Scientist: The site on this SUKH-3 domain-containing protein, from the Acinetobacter calcoaceticus/baumannii complex, spreads aromatic and aliphatic side chains over helices, strands and loops. How does a nanobody cover so much greasy surface while satisfying the polar groups within it?

The target sequence is: MSHFKFYSAEGIDPAWIFEEYSLKAGSDLLPIGLGYSEHLTYFIDPSFKFYGGYDDHFCKIGDSVNSFFNNIFYEKNFIQL

The starting nanobody is: QVQLQESGGGLVQPGGSLRLSCAASGSLEGFGLAGWYRQDPGKGRELVALIVGKRLTHYAGSVKGRFTISRDNAKNTVYLEMSSLKPEDTAVYYCNALRQRSKREPEEFWGQGTQVTVSS

In silico complex, binder last:
């Protein structure tokens, strides 16, 4: 089963950590949560689109809060980028 | 069973300010995400602002710099401070919050909405 945990850390500089992912998304990214043993990271961009990343894997997950959670728990409609 | 109730809407002149409140009937401690949406008649709800955890905030480009989302867990309330209001901000504003669950998607809660009208 997938687990999801809201990101609770403050003052993290996600830009330097996630620069490669931001390039793939074409936007700045903000971490919002962790999943799959806490090494998978989930992100939102300024247009409220949602993404997931782990190492060199990066995907678009949803265009809304509802579609994001539906995909990470049920439908799994991830689009590799 | 948690219920969300918005308040603070009303009629305001362009350039004015309003503070919306979203009072939860129970504790917000288990809620990892809260937000404000707005809706024009006949259209879908548009996300306006999001707060993740206690302080991580995100805003629609159209409101960034004018609106501030915050939460006060002691009062079980989420706020939207709105300033420099424009006629385009006229909408019904809805509070949304998601409660963390360990093995399922977060449980979603919506308020019933509060009208904001920006007009001279």
């Amino acid at each position: 089963m997938s687990h999801f945990k809201f990101y609770s850390a403050e003052g993290i500089d996600p830009a330097w950590i996630f620069e490669e992912y931001s390039l793939k998304a074409g936007s700045d990214l903000l971490p919002i949560g962790l999943g799959y043993s806490e090494h998978l990271t989930y992100f939102i961009d300024p247009s409220f689109k949602f993404y997931g990343g782990y190492d060199d894997h990066f995907c678009k997950i949803g265009d809304s809060v509802n579609s994001f959670f539906n995909n990470i728990f049920y439908e799994k409609n991830f689009i590799q980028l | 069973q948690v219920q969300l109730q918005e308040s603070g809407g009303g009629l305001v002149q362009p350039g004015g300010s309003l503070r919306l409140s979203c009072a939860a009937s129970g504790s917000l401690e288990g809620f990892g995400l809260a937000g404000w949406y707005r809706q024009d008649p006949g259209k879908g709800r548009e996300l306006v602002a999001l707060i993740v955890g206690k302080r991580l905030t995100h805003y629609a480009g159209s409101v960034k710099g004018r609106f501030t989302i915050s939460r006060d867990n002691a009062k079980n309330t989420v706020y939207l401070e709105m300033s420099s209001l424009k006629p385009e901000d006229t909408a019904v504003y809805y509070c949304n919050a998601l409660r963390q669950r360990s093995k399922r998607e977060p449980e979603e809660f919506w308020g019933q909405g509060t009208q904001v009208t920006v007009s001279s």

Colleague: Every structure and effect here is a prediction, and none rests on measured binding. Numbering is sequential along each chain, with no antibody scheme. Each trial is compared with the parent sequence, meaning the best design so far.

Scientist: What does Q100I do in CDR3?

Colleague: Predicted affinity is lower. Binder Gln100 lies against target Phe6 and hydrogen-bonds to the backbone of target Phe4. Isoleucine's side chain cannot make that bond, and the variant has no reliable placement.

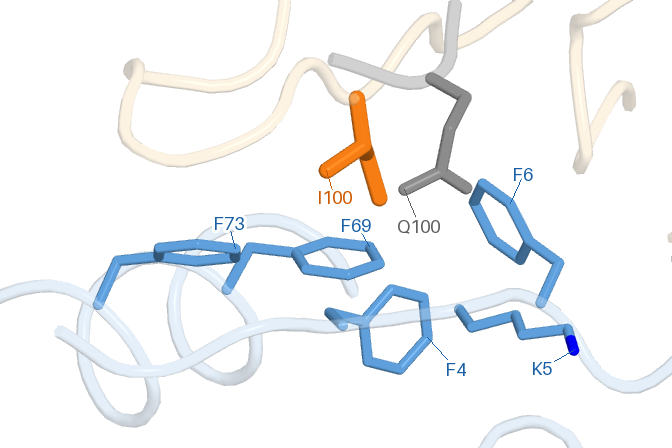
Q100I is overlaid on the parent's pose near target Phe4 and Phe6, with the old side chain gray, the new one orange and target residues blue. Dashes in these pictures mark polar contacts in a single prediction; a bond that most other predictions lack is treated as absent in the text.

Scientist: And V52I, in CDR2?

Colleague: It is predicted to be harmless, without benefit, so valine stays. Both side chains contact target Ile32, and the extra carbon finds no new partner here.

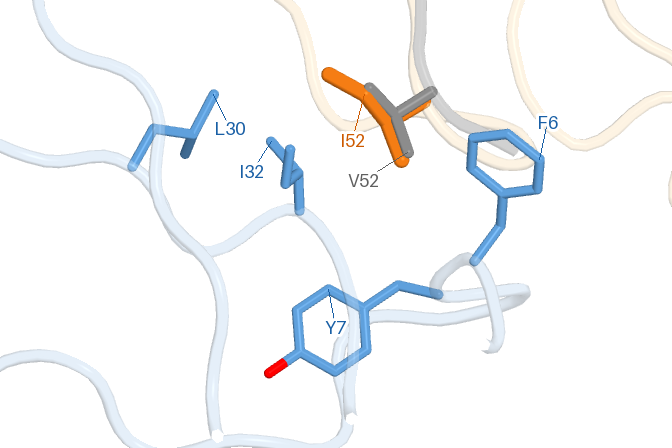
V52I is shown with target Leu30 and Ile32.

Scientist: What about G32D, in CDR1?

Colleague: The predicted effect is negative. Binder Gly32 only grazes target Phe6. Aspartate would bring bulk and charge beside that ring, a plausible cost, though its position is uncertain.

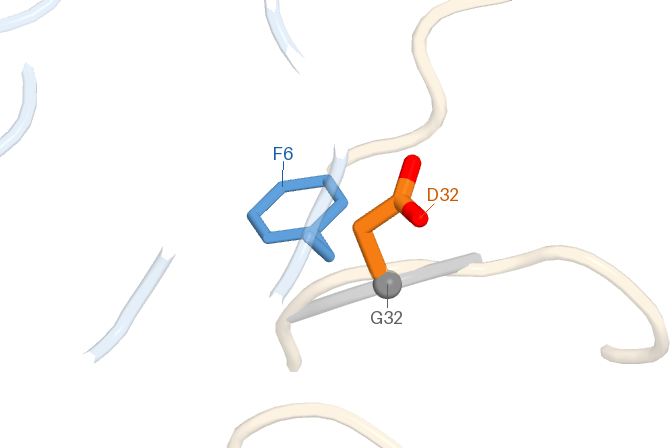
G32D is overlaid on the parent's pose beside target Phe6.

Scientist: How does K54Q fare in CDR2?

Colleague: It gives a predicted gain and enters the parent sequence. The substitution removes a positive charge, but neither residue keeps a lasting contact with the target, so contacts don't explain the result.

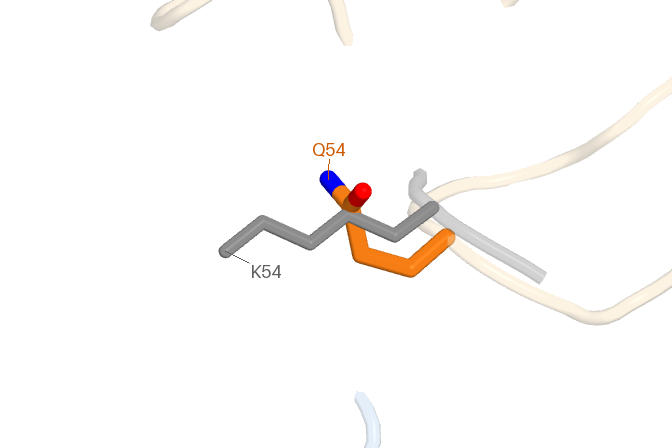
K54Q is shown with no target residue close enough to draw.

Scientist: What happens with V52P?

Colleague: It is predicted to weaken binding. Proline meets target Leu30 in place of Ile32, while binder Leu47 picks up target Pro46. Losing Ile32, or constraining the binder's backbone, may outweigh those additions.

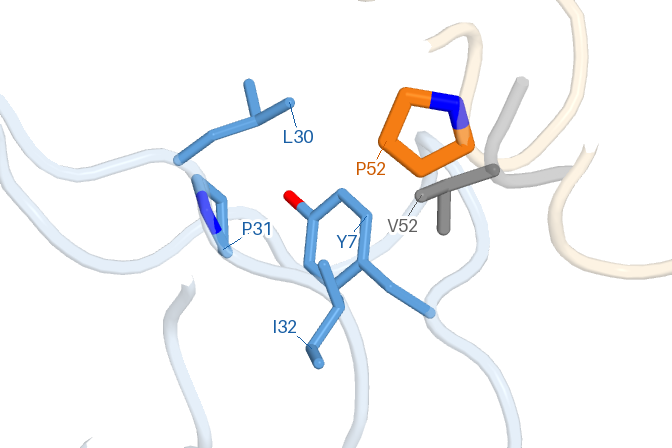
V52P appears beside target Leu30, Pro31 and Ile32.

Scientist: And G32W?

Colleague: Predicted affinity is much lower. Glycine's light touch on target Phe6 gives way to an uncertain arrangement, suggesting that a large indole is hard to accommodate here.

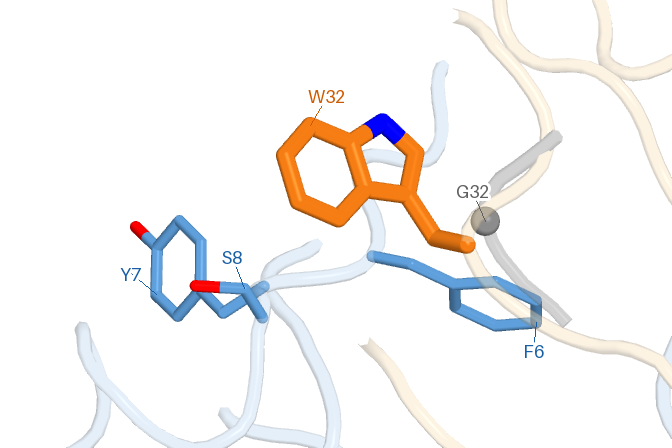
G32W is shown with target Phe6, Tyr7 and Ser8.

Scientist: What does G53W do in CDR2?

Colleague: It is predicted to be harmful. Binder Gly53 just brushes target Tyr7, and tryptophan has no dependable placement. The loop may need glycine's small size or backbone freedom.

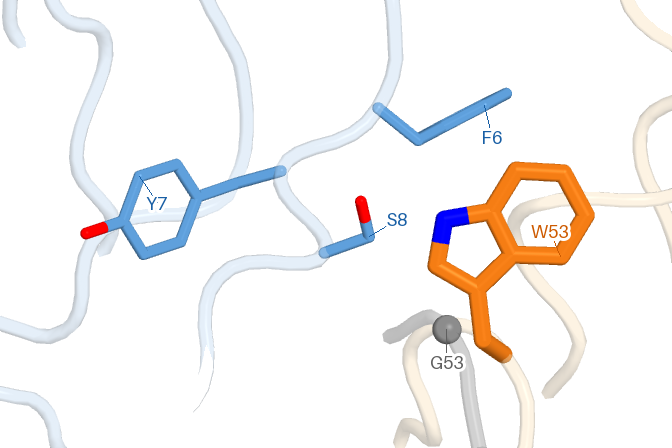
G53W appears near target Phe6, Tyr7 and Ser8.

Scientist: How about L98I, in CDR3?

Colleague: That brings a large predicted loss. Binder Leu98 rests against target Phe6 and Phe69, whereas the variant cannot be placed with confidence. Isoleucine is similarly greasy but branches nearer the backbone, so shape probably matters.

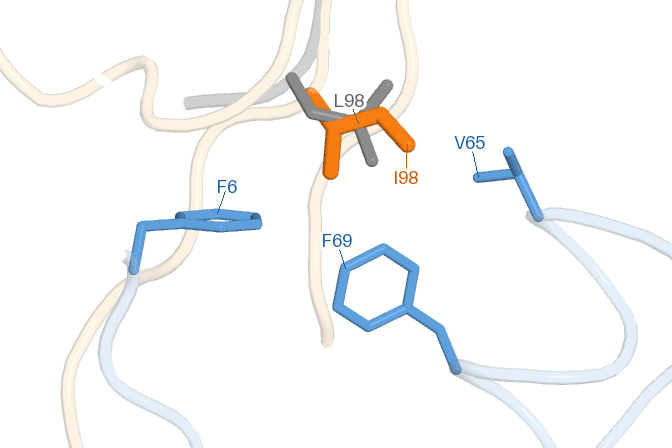
L98I is shown with target Phe6, Val65 and Phe69.

Scientist: What comes of G32Q?

Colleague: The predicted effect is strongly negative. No trustworthy arrangement replaces glycine's faint contact with target Phe6. Glutamine is neutral, so charge alone cannot explain this position's sensitivity.

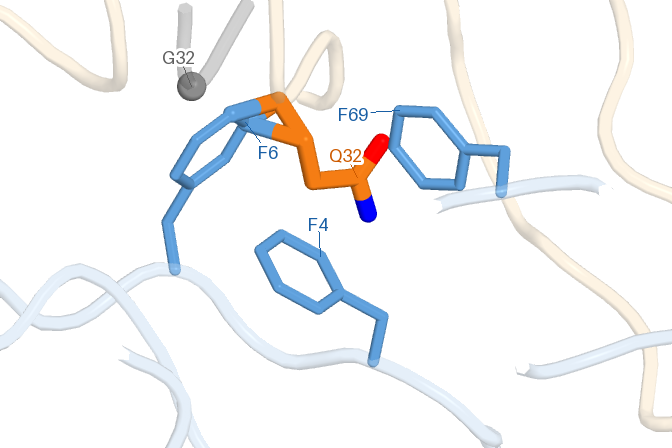
G32Q appears with target Phe4, Phe6 and Phe69.

Scientist: And Q100L?

Colleague: It is predicted to weaken binding greatly. In this parent sequence, Gln100 hydrogen-bonds to the target backbone at Phe4 and Phe6. Leucine lacks the amide, which may be why the variant finds no convincing fit.

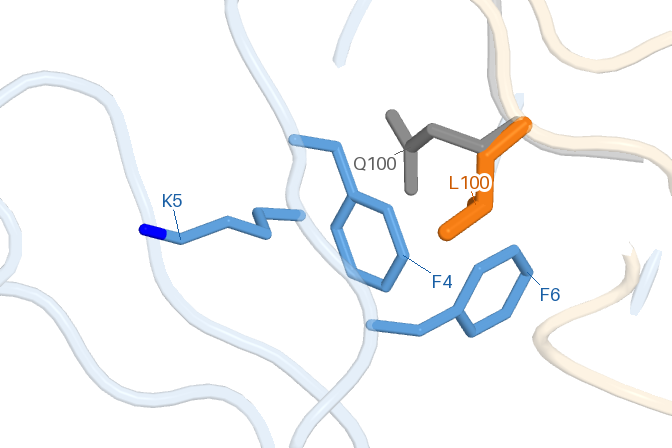
L100 from Q100L is overlaid on the parent's pose near target Phe4, Lys5 and Phe6.

Scientist: What does L98Y do?

Colleague: Predicted affinity is higher, and the substitution is carried forward. Tyrosine keeps leucine's contacts with target Phe6 and Phe69, adds Val65 and hydrogen-bonds to Asn66. Binder Glu108 also gains a hydrogen bond to that asparagine, and binder Leu33 reaches target Ile32. A ring tipped with a hydroxyl seems to suit a greasy helix surface with a polar edge.

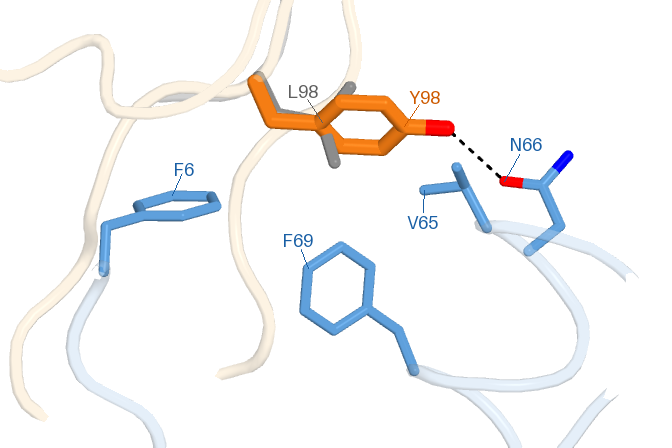
L98Y is shown among target Phe6, Val65, Asn66 and Phe69.

Scientist: What about L56I, in CDR2?

Colleague: Predicted affinity is about the same, so leucine stays. Isoleucine keeps the contact with target Tyr7 and adds Leu30, showing that an extra contact need not bring an advantage.

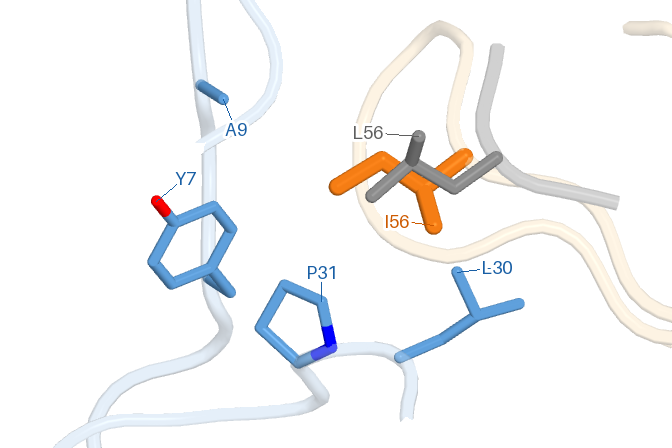
L56I appears beside target Tyr7, Leu30 and Pro31.

Scientist: And L33I, in CDR1?

Colleague: This trial gives a predicted loss. Binder Leu33 spans target Phe6, Ile32 and Val65, but isoleucine retains only Phe6, and binder Pro106 loses target Phe4. Leucine's more distant branch apparently reaches further across this patch.

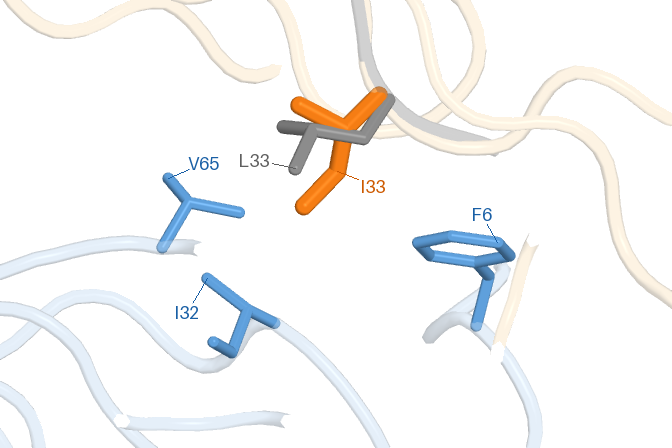
L33I is shown with target Phe6, Ile32 and Val65.

Scientist: How does L50R fare in CDR2?

Colleague: It is predicted to be very harmful. Binder Leu50 sits against target Phe48, while arginine's placement is unresolved. Burying a charge on this nonpolar surface is probably costly.

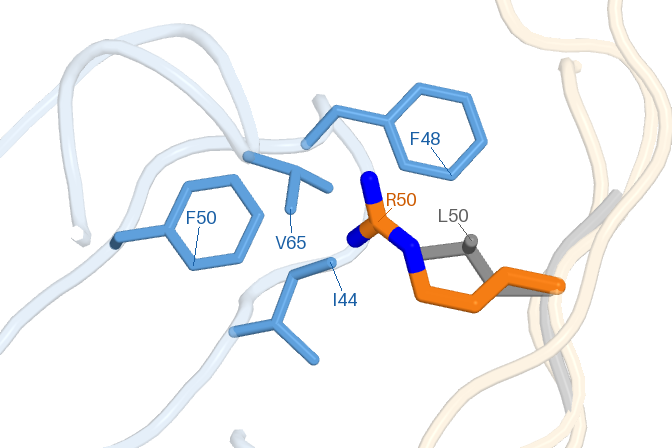
L50R is overlaid on the parent's pose near target Ile44, Phe48 and Val65.

Scientist: What about R99V, in CDR3?

Colleague: Predicted affinity is lower. Neither residue consistently touches the target, yet binder Tyr98 loses its hydrogen bond to target Asn66. Arginine may help indirectly, by keeping its neighbour in position.

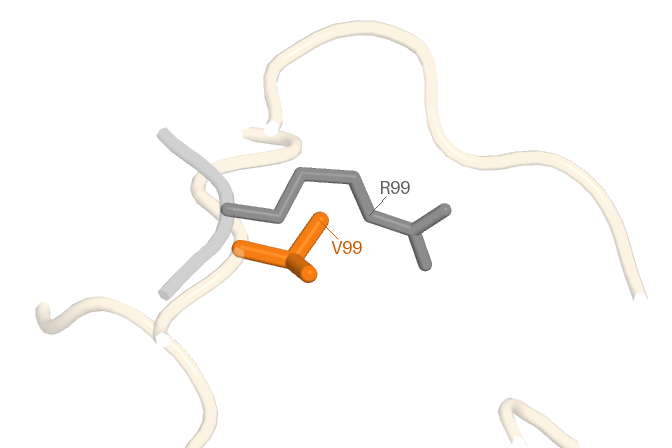
R99V is shown with no target residue near enough to draw.

Scientist: And H58L, in CDR2?

Colleague: It is predicted to strengthen binding and joins the parent sequence. Leucine keeps target Ile44, Asp45, Pro46 and Phe48, while giving up histidine's contact with Leu30 and hydrogen bond to the Asp45 backbone. Those contacts alone don't explain the gain, though leucine may be easier to bury than a polar imidazole.

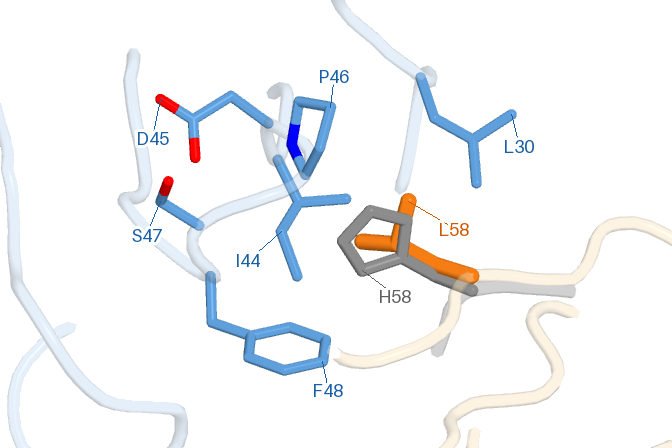
H58L appears with target Ile44, Asp45, Pro46 and Phe48.

Scientist: What does G32Q do in this parent sequence?

Colleague: The predicted loss is large. Glutamine lies against target Phe6, which glycine only skims, but binder Leu33, Ala60 and Tyr98 lose target Ile32, Phe48 and Phe6, respectively. Making room for a side chain seems to disturb the wider interface.

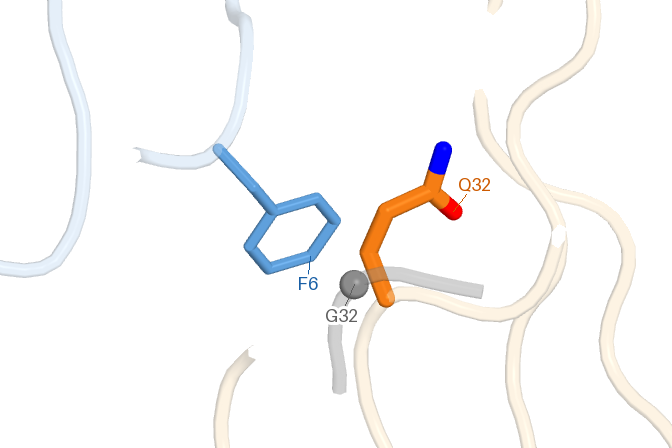
G32Q is shown beside target Phe6.

Scientist: And V52I in this background?

Colleague: Here it is predicted to be helpful, and it is kept. Isoleucine holds valine's contact with target Ile32 and adds Leu30, while binder Leu56 gains target Pro31. The same substitution is neutral in the starting design, so the intervening changes probably let the extra carbon find a useful place.

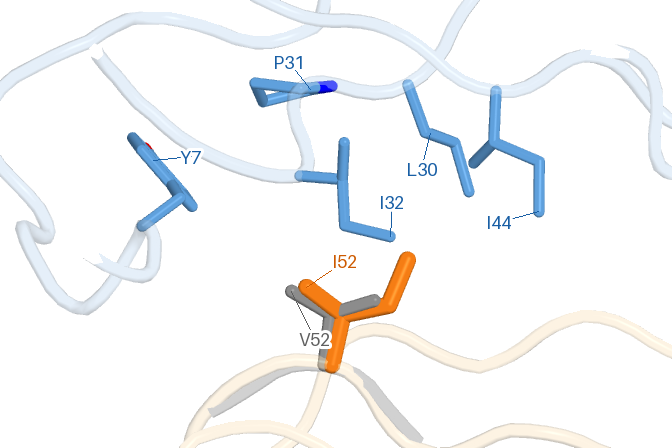
V52I appears among target Leu30, Pro31 and Ile32.

Scientist: What does Q100I do now?

Colleague: Predicted affinity is far lower. Isoleucine touches target Phe6 and Phe69 but forfeits glutamine's hydrogen bonds to the Phe4 and Phe6 backbone. Binder Leu33 trades target Ile32 for Phe69, and binder Leu56 loses target Tyr7 and Pro31. Binder Leu50 and Ile52 gain target Val65 and Phe6, respectively, but the new packing apparently cannot compensate.

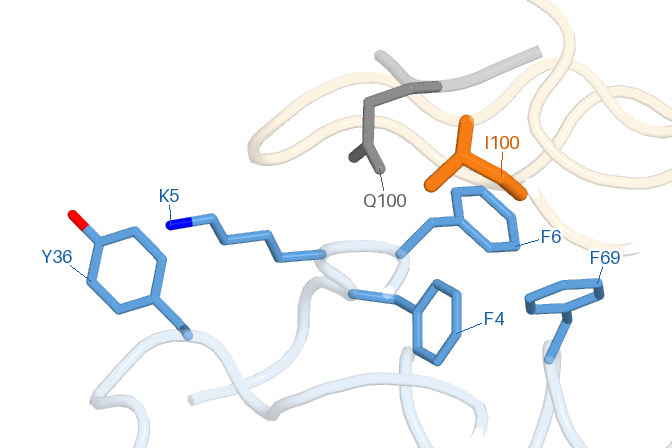
Q100I is shown with target Phe4, Phe6 and Phe69.

Scientist: Which design is best overall?

Colleague: The one carrying V52I+K54Q+H58L+L98Y. Its predicted affinity is far higher than the starting design's, and its interface is modelled with confidence.

Its sequence is: QVQLQESGGGLVQPGGSLRLSCAASGSLEGFGLAGWYRQDPGKGRELVALIIGQRLTLYAGSVKGRFTISRDNAKNTVYLEMSSLKPEDTAVYYCNAYRQRSKREPEEFWGQGTQVTVSS

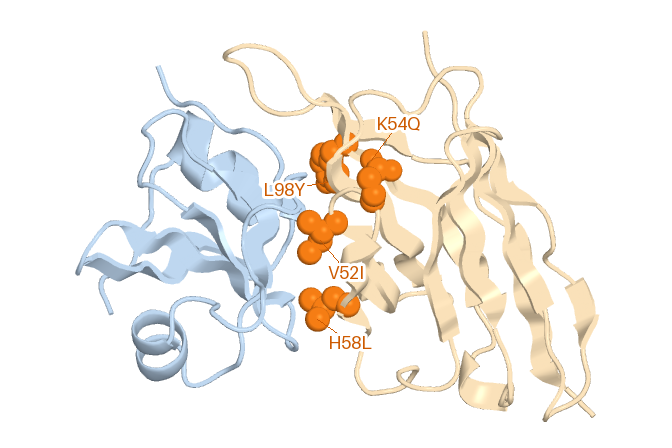
The final complex shows the target in pale blue and the binder in pale orange, with the side chains of V52I+K54Q+H58L+L98Y as orange spheres.

Scientist: So what does this target want from a binder?

Colleague: The predictions favor well-fitted aliphatic side chains over its nonpolar surface. Binder Leu33 spans target Phe6, Ile32 and Val65; binder Ile52 covers target Leu30 and Ile32; and binder Leu56 meets target Tyr7 and Pro31. Binder Leu47, Leu50, Leu58 and Ala60 gather around target Phe48.

In CDR3, they favor packing combined with hydrogen bonds: an amide at binder Gln100 for the target's loop backbone, and a hydroxyl-bearing ring at binder Tyr98, which shares target Asn66 with binder Glu108. Binder Glu105 hydrogen-bonds to target Tyr74, and binder Pro106 nestles among the target's phenylalanines, though no trial tests these two or Glu108. Away from direct contact, binder Gln54 and Arg99 are preferred to the alternatives tried.

The predictions argue against replacing binder Gly32, and against bulk at 53, proline at 52, arginine at 50, isoleucine at 33 or 98, and a purely greasy side chain at 100.